Nanobody substitutions against Spirosoma chagasin

The surface this nanobody covered on chagasin, a family I42 proteinase inhibitor from Spirosoma, ran from a loop bearing a proline and a tryptophan across neighbouring strands. None of these binders was made or assayed, so all structures and outcomes are computed predictions.

Target sequence: MNLGLLLHIVLSCTNLMPPEDSVRRVRQGEVFTISLPSSIGTGYTWQLARPADSTHLTFMSKRYIAANDLDGGPGTDQFTFRAVKKGRVRLRFQYVRPWEKTLPKDTRYQTFSITIF

Starting nanobody: QVQLQESGGGLVQAGGSLRLSCAASGRVSDDYPRAWFRQTPGKEREFVAAINWEVGTTLYADSVKGRLTISRGNAKNTVSLQMNVLKPDDTAVYYCAAFNLSAELFKAYWGQGTQVTVSS

Folding the sequences together gives this model.
Amino acid sequence: MNLGLLLHIVLSCTNLMPPEDSVRRVRQGEVFTISLPSSIGTGYTWQLARPADSTHLTFMSKRYIAANDLDGGPGTDQFTFRAVKKGRVRLRFQYVRPWEKTLPKDTRYQTFSITIF
Amino acid sequence: QVQLQESGGGLVQAGGSLRLSCAASGRVSDDYPRAWFRQTPGKEREFVAAINWEVGTTLYADSVKGRLTISRGNAKNTVSLQMNVLKPDDTAVYYCAAFNLSAELFKAYWGQGTQVTVSS
Repeated sequence: MNLGLLLHIVLSCTNLMPPEDSVRRVRQGEVFTISLPSSIGTGYTWQLARPADSTHLTFMSKRYIAANDLDGGPGTDQFTFRAVKKGRVRLRFQYVRPWEKTLPKDTRYQTFSITIF
Repeated sequence: QVQLQESGGGLVQAGGSLRLSCAASGRVSDDYPRAWFRQTPGKEREFVAAINWEVGTTLYADSVKGRLTISRGNAKNTVSLQMNVLKPDDTAVYYCAAFNLSAELFKAYWGQGTQVTVSS
């Protein structure tokens, strides 16, 4: 068996796989947070790519938390949800400027797979 | 109902100055970030400047850095745009905007615009 052929097959499979979701497990009725690194001075902010599944989750709030007093420094966008109904849902976030209508091809996304038990 | 109202536009000679002001109503919270955009006929609105009160940051388009300054206005729930060393290319309708970045999906509020005309 050619070892080089095996390595090629593995690399081809990994190139086709989507990025893995971050995984969260929460109890029904639990309030939980999703925190995403953000640099507000660039004009970019995290937002949901589409409304959360209101059957399983209630969106409660979003706020920006600065890491320090420096203007435009690193910080965090914090999203707060309440788990309403048992099941599995996905949250997809996009890192965008609020005034851009068409998203660039290299737009950053982050996806969370939430299991509500 | 008008939620953002611009004022201070007008005619000015090249090299001159203008100060624009934008007042917001109660539906636009005073902590929402503010921005100025401008538009010439036949073109899309272009970004000019933004300010986020919550973190104290400002952002400028490269074409206006050093000449235009966004700041908190003197009156409650107002934003100003100080415009110095104006050029004919700065001729446009200037729009005030506010953004609710804390909503589940962000929401934008727009003013009706004020004309700035810079003569050569």

Numbering is sequential along each chain and follows no antibody scheme. Initially, binder Phe37, Phe47, Leu59 and Phe99 surrounded target Trp99. In CDR3, Phe99, Leu101 and Phe106 met target Pro98, while Glu104 and Leu105 covered target Leu48 and Pro51. Each mutant was built on the best design so far, the incumbent.

1. Aspartate 31 to asparagine, valine 55 to threonine, serine 102 to glycine and leucine 105 to glutamate: predicted binding deteriorated sharply versus the starting design. The mutant could not be placed reliably, so its contacts were unknown. Binder Leu105 had rested on target Leu48, Arg50 and Pro51, and a charge on that largely nonpolar patch may have been costly, though no substitution was isolated.

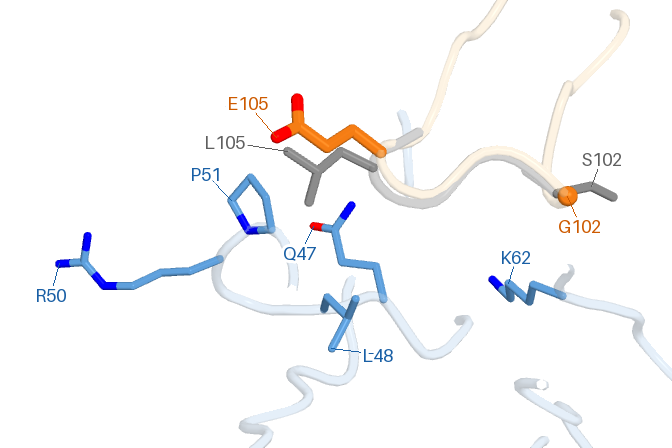
Leucine 105 to glutamate and serine 102 to glycine near target Leu48, Pro51 and Lys62, with old side chains gray, new ones orange and target residues blue. Dashes in these pictures mark polar contacts in a single prediction; the text follows the consensus of the predictions, so the two can differ.

2. The mutant combining valine 55 to threonine, serine 102 to glycine, alanine 103 to leucine and phenylalanine 106 to isoleucine was predicted to bind worse than the incumbent. Binder Thr55 lost valine's packing on target Ile40 and Tyr64, and Gly102 lacked the hydroxyl that had bonded to the target Lys62 backbone. Binder Ile106 still met target Gln47 and Pro98, so those losses seemed the likelier cause.

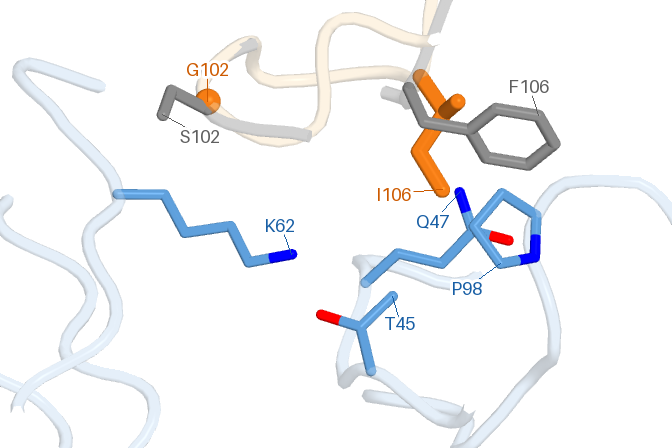
Phenylalanine 106 to isoleucine and serine 102 to glycine, with target Thr45, Gln47, Lys62 and Pro98.

3. Leucine 59 to phenylalanine, placed in the incumbent's CDR2, shifted predicted binding favorably and was carried forward. Leucine had packed only on target Trp99, whereas the ring also reached Thr42, Gly43 and Arg97, probably filling the space between those target segments better. Binder Asn52 gained a hydrogen bond to the target Ile40 backbone, while binder Val55 left target Tyr64.

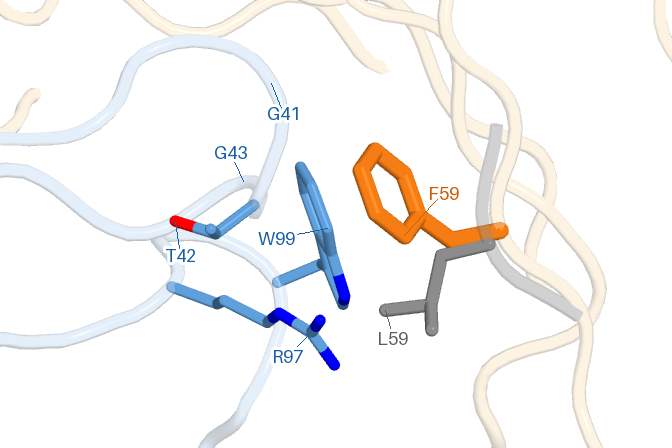
Leucine 59 to phenylalanine, the old binder overlaid on the new pose, with target Thr42, Gly43, Arg97 and Trp99.

4. Modelling of phenylalanine 59 to arginine placed it far below the incumbent. Arginine kept contact with target Trp99 and hydrogen-bonded to the target Thr42 backbone, but brought its positive charge near target Arg97. Binder Asn52 also lost its bond. In this background, repulsion and reduced packing apparently outweighed the new polar contact.

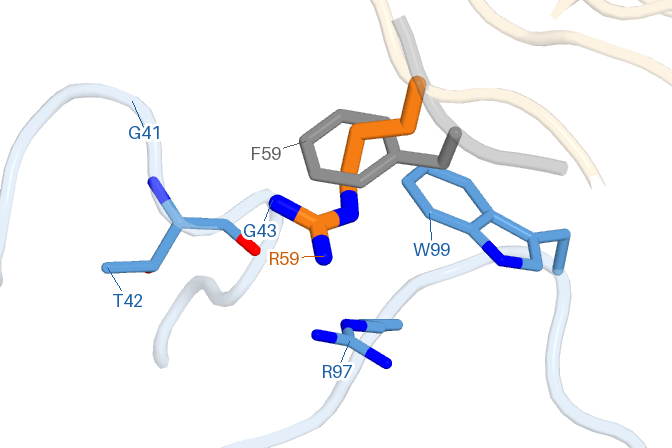
Phenylalanine 59 to arginine beside target Thr42, Arg97 and Trp99.

5. With asparagine 52 to histidine in CDR2, predicted binding came out about equal to the incumbent's, and asparagine stayed. Histidine packed on target Ile40 instead of bonding to its backbone, and binder Ser102 lost its bond to target Lys62. The added packing may have offset those losses.

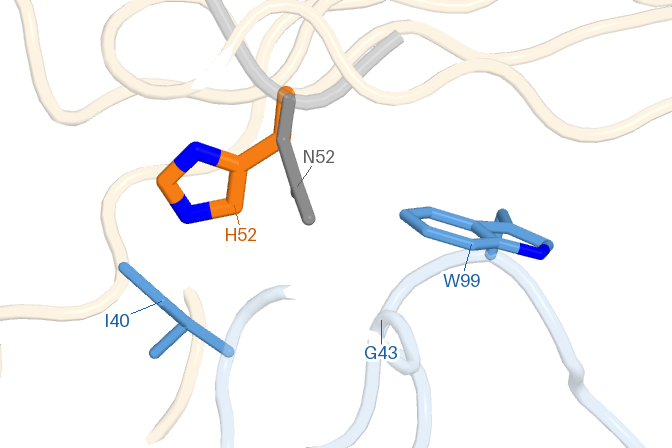
Asparagine 52 to histidine, with target Ile40, Gly43 and Trp99.

6. Phenylalanine 59 to tyrosine and phenylalanine 106 to tyrosine: computed binding fell steeply versus the incumbent. Most packing survived, and new hydrogen bonds joined binder Tyr59 to the target Gly41 and Gly43 backbone, and binder Tyr106 to target Thr45. These contacts did not explain the drop. Burying a hydroxyl means stripping away its water, a cost the new bonds may not have repaid.

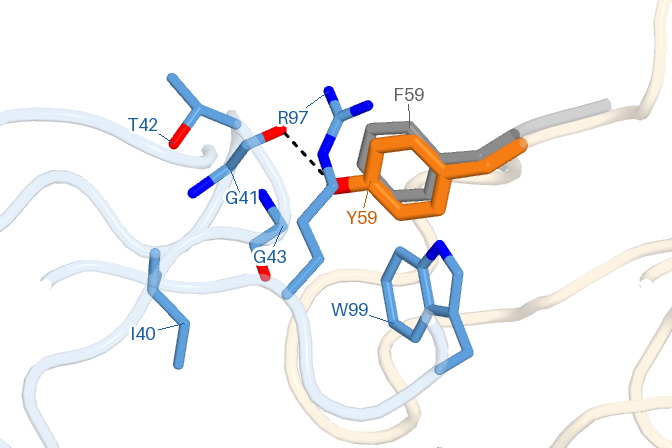
Phenylalanine 59 to tyrosine among target Gly41, Thr42, Gly43, Arg97 and Trp99.

7. The mutant pairing alanine 50 to glycine with phenylalanine 59 to isoleucine was predicted to bind far worse than the incumbent. Binder Gly50 lacked the methyl group that had rested on target Trp99, Ile59 only grazed the site the ring had filled, and Asn52 lost its hydrogen bond. Both substitutions thinned the packing around the tryptophan, so either could have contributed.

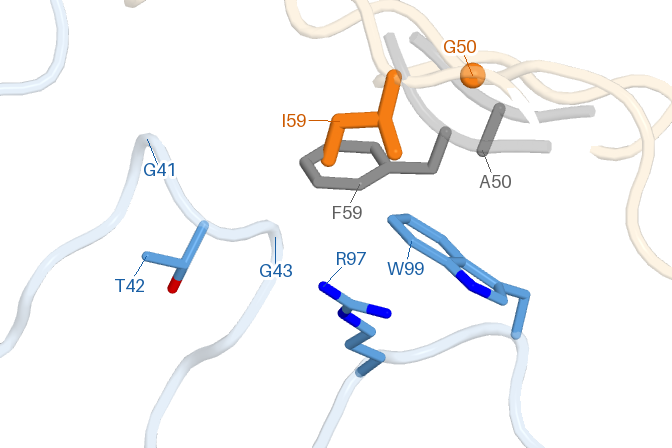
Phenylalanine 59 to isoleucine and alanine 50 to glycine near target Thr42, Arg97 and Trp99.

8. Phenylalanine 99 to leucine and serine 102 to proline, placed in the incumbent's CDR3, shifted predicted binding very unfavorably. Binder Leu99 kept target Pro98 but no longer reached Trp99, and binder Phe59 slipped off target Arg97. Proline could not donate serine's hydrogen bond to target Lys62 and may also have strained the loop.

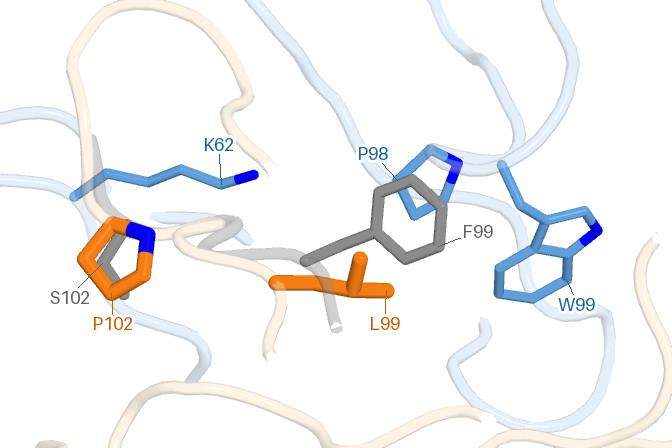
Phenylalanine 99 to leucine and serine 102 to proline, with target Lys62, Pro98 and Trp99.

9. Modelling of proline 33 to tryptophan, asparagine 52 to serine, leucine 101 to glycine and phenylalanine 106 to asparagine put the mutant far below the incumbent. Binder positions 101 and 106, previously on target Thr45 and Pro98, lost all stable contact, and the nanobody shifted. New packing by Trp33 in CDR1 and Ala103 in CDR3 apparently could not replace those hydrophobic anchors.

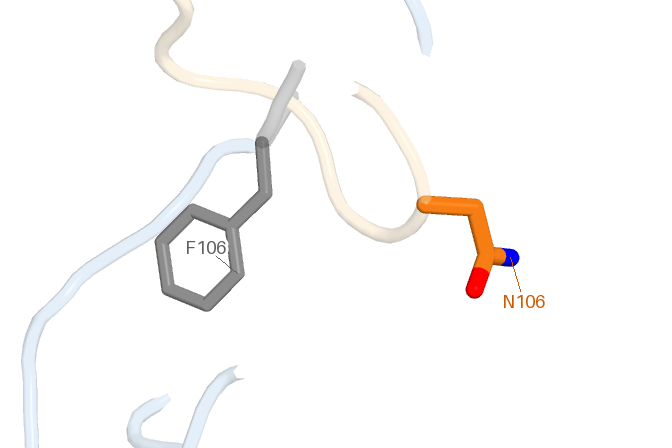
Phenylalanine 106 to asparagine, the old binder overlaid on the new pose, with no target residue near enough to draw.

10. With alanine 103 to leucine and phenylalanine 106 to isoleucine, predicted binding came out stronger, giving a new incumbent. The contacts offered no clear reason: binder Leu103 only brushed target Phe59 and Lys62, Ile106 kept target Gln47 and Pro98 but lost Thr45 and Val96, and binder Ser102 lost its bond. Mutant 2 had contained the same pair, suggesting that its other substitutions or its background caused that setback.

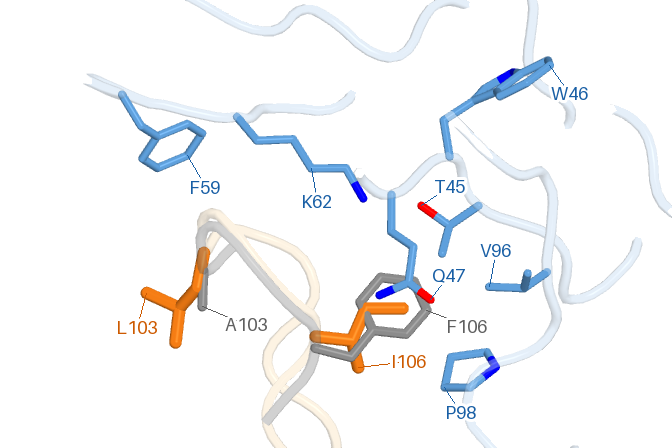
Phenylalanine 106 to isoleucine and alanine 103 to leucine, with target Gln47, Phe59, Lys62 and Pro98.

11. Threonine 57 to isoleucine and serine 102 to glycine: predicted binding held steady, and the incumbent stayed. Binder Ile57 settled against target Gly41, which threonine had only skimmed. Binder Ser102 was by now hardly touching the target, which probably made its hydroxyl cheap to remove.

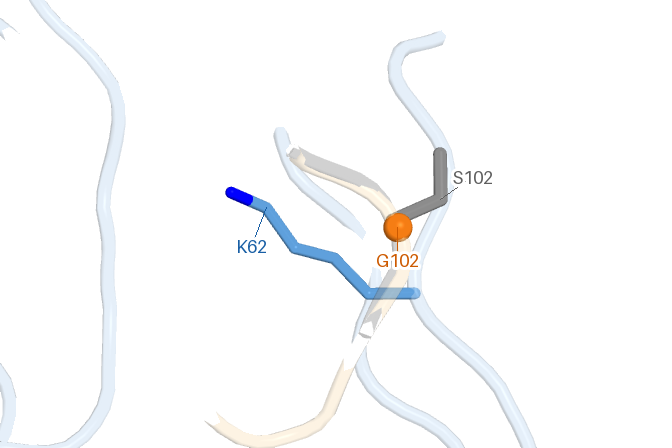
Serine 102 to glycine beside target Lys62.

12. The mutant carrying phenylalanine 99 to isoleucine and leucine 101 to valine was predicted to bind worse than the incumbent. Binder Ile99 still met target Pro98 and Trp99, and Val101 kept target Thr45, Pro98 and its backbone bond to Lys62. With the partners unchanged, the cause was unclear, although smaller, beta-branched side chains may have fitted less snugly.

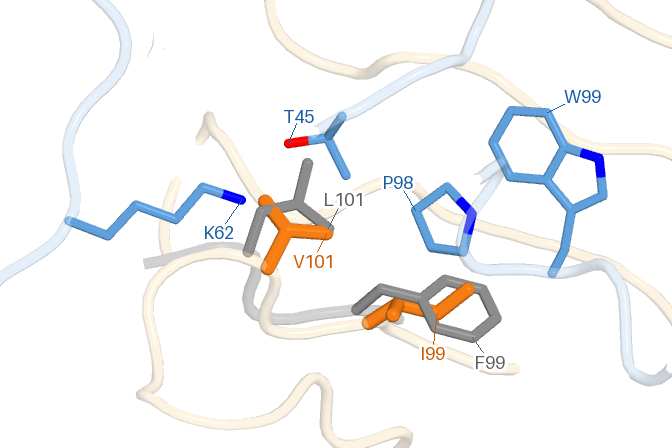
Leucine 101 to valine and phenylalanine 99 to isoleucine, with target Thr45, Lys62, Pro98 and Trp99.

13. Glutamate 104 to glutamine and leucine 105 to isoleucine, placed in the incumbent, left predicted binding about where it was, and the mutant was not adopted. Binder Gln104 added a backbone-to-backbone hydrogen bond with target Leu48, Ile105 reached target Arg50, and Ile106 gained target Thr45 and a backbone bond to Gln47. The extra contacts brought no evident benefit.

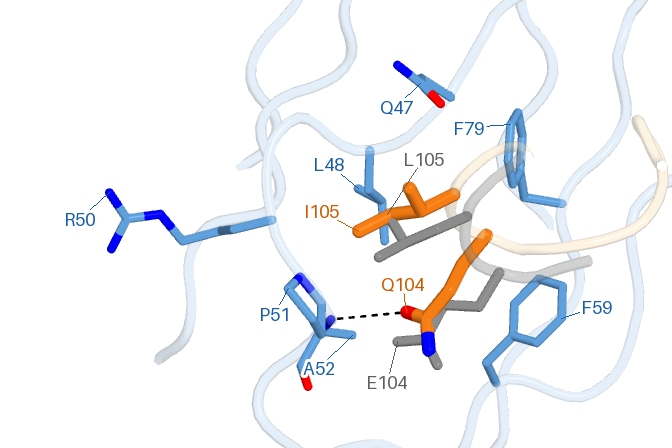
Glutamate 104 to glutamine and leucine 105 to isoleucine near target Leu48, Arg50, Pro51 and Ala52.

14. Modelling of threonine 57 to isoleucine, glutamate 104 to glutamine, leucine 105 to isoleucine and alanine 108 to aspartate placed the mutant above the incumbent, and all four were kept. The first three largely repeated their contacts from mutants 11 and 13, while binder Asn52 lost its bond. Binder Asp108 formed a salt bridge with target Lys101, where alanine had made no lasting contact. Since those earlier mutants were neutral, this charge pair was a plausible contributor, but it was not tried alone.

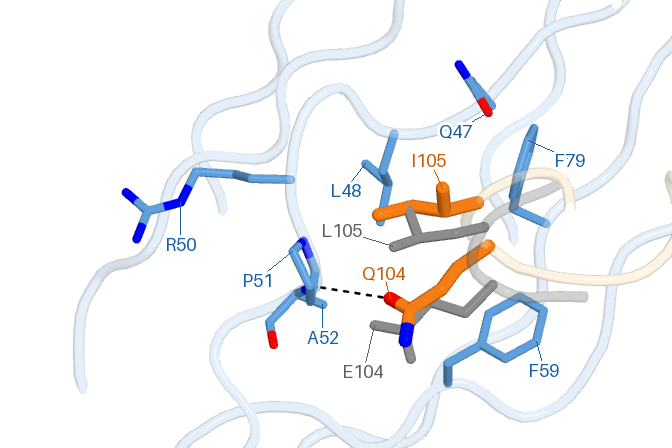
Glutamate 104 to glutamine and leucine 105 to isoleucine, with target Gln47, Leu48, Arg50 and Phe59.

15. With phenylalanine 59 to tryptophan, isoleucine 105 to leucine, isoleucine 106 to histidine and aspartate 108 to phenylalanine, predicted binding came out much weaker than the incumbent's. Binder Phe108 traded the salt bridge for contact with target Pro98, Trp59 exchanged target Thr42 and Arg97 for Ile40 and Gly41, and Leu105 left target Leu48. Hydrogen bonds from binder His106 to target Thr45 and Gln47 apparently did not compensate.

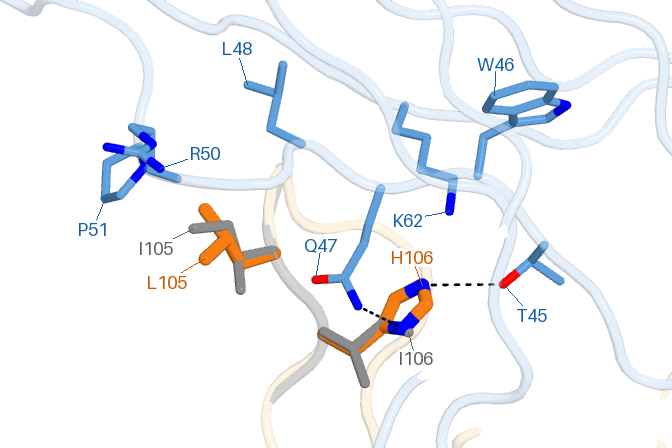
Isoleucine 106 to histidine and isoleucine 105 to leucine, with target Thr45, Gln47, Leu48 and Arg50.

16. Isoleucine 57 to leucine and phenylalanine 59 to arginine: computed binding held roughly steady, leaving the incumbent in place. Binder Arg59 again sat on target Trp99 and near Arg97, yet the heavy penalty of mutant 4 did not recur. Binder Leu57 moved from target Gly41 onto Thr42 and Trp99, perhaps replacing some of the ring's packing, although the background had also changed.

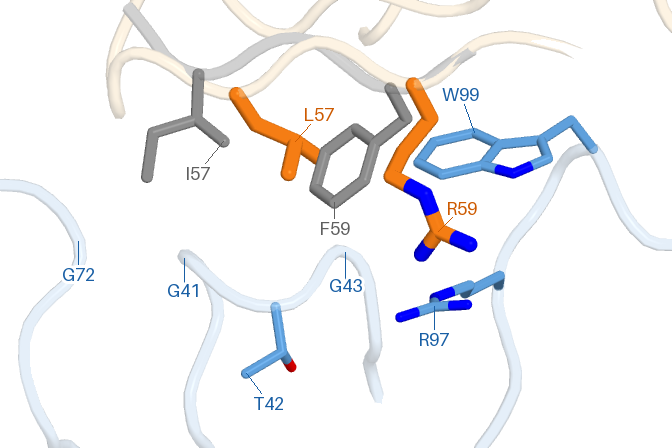
Phenylalanine 59 to arginine and isoleucine 57 to leucine near target Gly41, Thr42, Arg97 and Trp99.

17. The serine 102 to lysine mutant was predicted to be about equivalent to the incumbent and was not retained. Like serine, lysine only grazed target Phe59 and Lys62, while binder Val55 picked up target Ile40. The long charged side chain probably remained mostly in solvent.

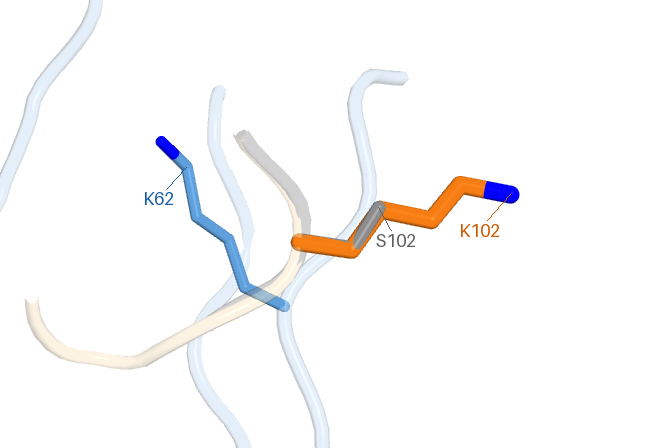
Serine 102 to lysine beside target Lys62.

18. Phenylalanine 99 to tryptophan, leucine 103 to phenylalanine, glutamine 104 to histidine and isoleucine 105 to threonine, placed in the incumbent, shifted predicted binding sharply for the worse. Binder His104 lost the bond to the target Ala52 backbone, Thr105 lost target Arg50 and Pro51, and binder Asp108 lost its salt bridge. The new tryptophan kept phenylalanine's partners and binder Phe103 packed on target Phe59, but the combined losses presumably dominated.

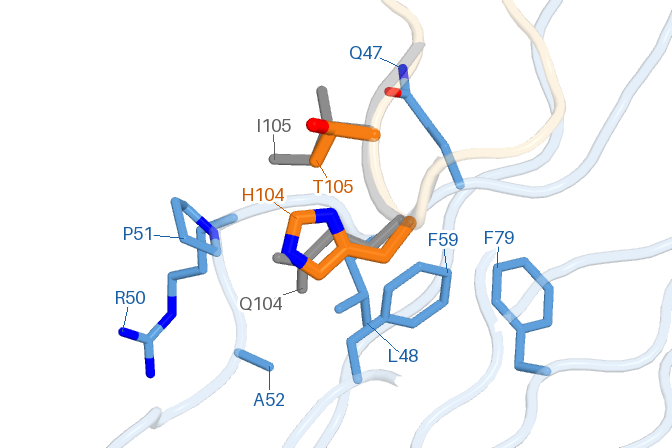
Glutamine 104 to histidine and isoleucine 105 to threonine, with target Leu48, Arg50, Pro51 and Ala52.

The best design overall was mutant 14, predicted to bind far better than the start, with a confidently modelled interface. It had acquired Ile57, Phe59, Leu103, Gln104, Ile105, Ile106 and Asp108.

Final nanobody: QVQLQESGGGLVQAGGSLRLSCAASGRVSDDYPRAWFRQTPGKEREFVAAINWEVGITFYADSVKGRLTISRGNAKNTVSLQMNVLKPDDTAVYYCAAFNLSLQIIKDYWGQGTQVTVSS

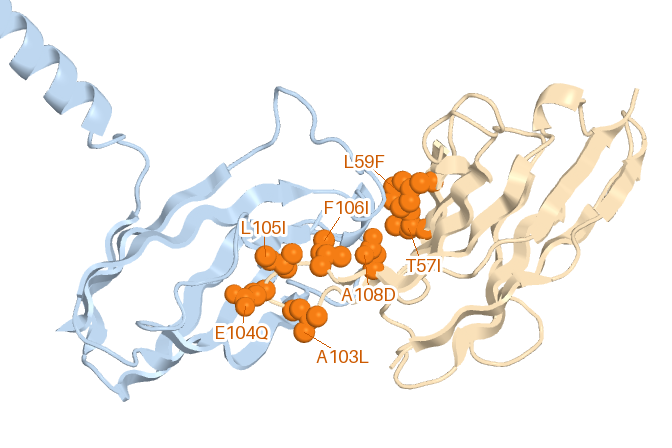
The final complex, target pale blue and binder pale orange, with side chains that differ from the start as orange spheres.

The predictions favored a hydrophobic enclosure for target Trp99, built from binder Phe37, Phe47, Ala50, Phe59 and Phe99. Phenylalanine at binder position 59 was the only gain traced to a single substitution. Along CDR3, they favored Leu101 and Ile106 against target Thr45 and Pro98, glutamine or glutamate at 104 to reach the target Ala52 backbone, leucine or isoleucine at 105 over target Leu48 and Pro51, and probably aspartate at 108 opposite target Lys101. Binder position 102 tolerated glycine or lysine in the later backgrounds.

The predictions disfavored mutants with smaller side chains at binder positions 50, 99 or 101, polar ones at 105 or 106, or tyrosine, tryptophan or isoleucine at 59, though all of that evidence came from combined substitutions. Arginine at 59 was costly alone and tolerated only in a later design with Leu57. Added hydrogen bonds were a poor guide to predicted improvement on this surface, and preserving close nonpolar packing was generally the safer choice.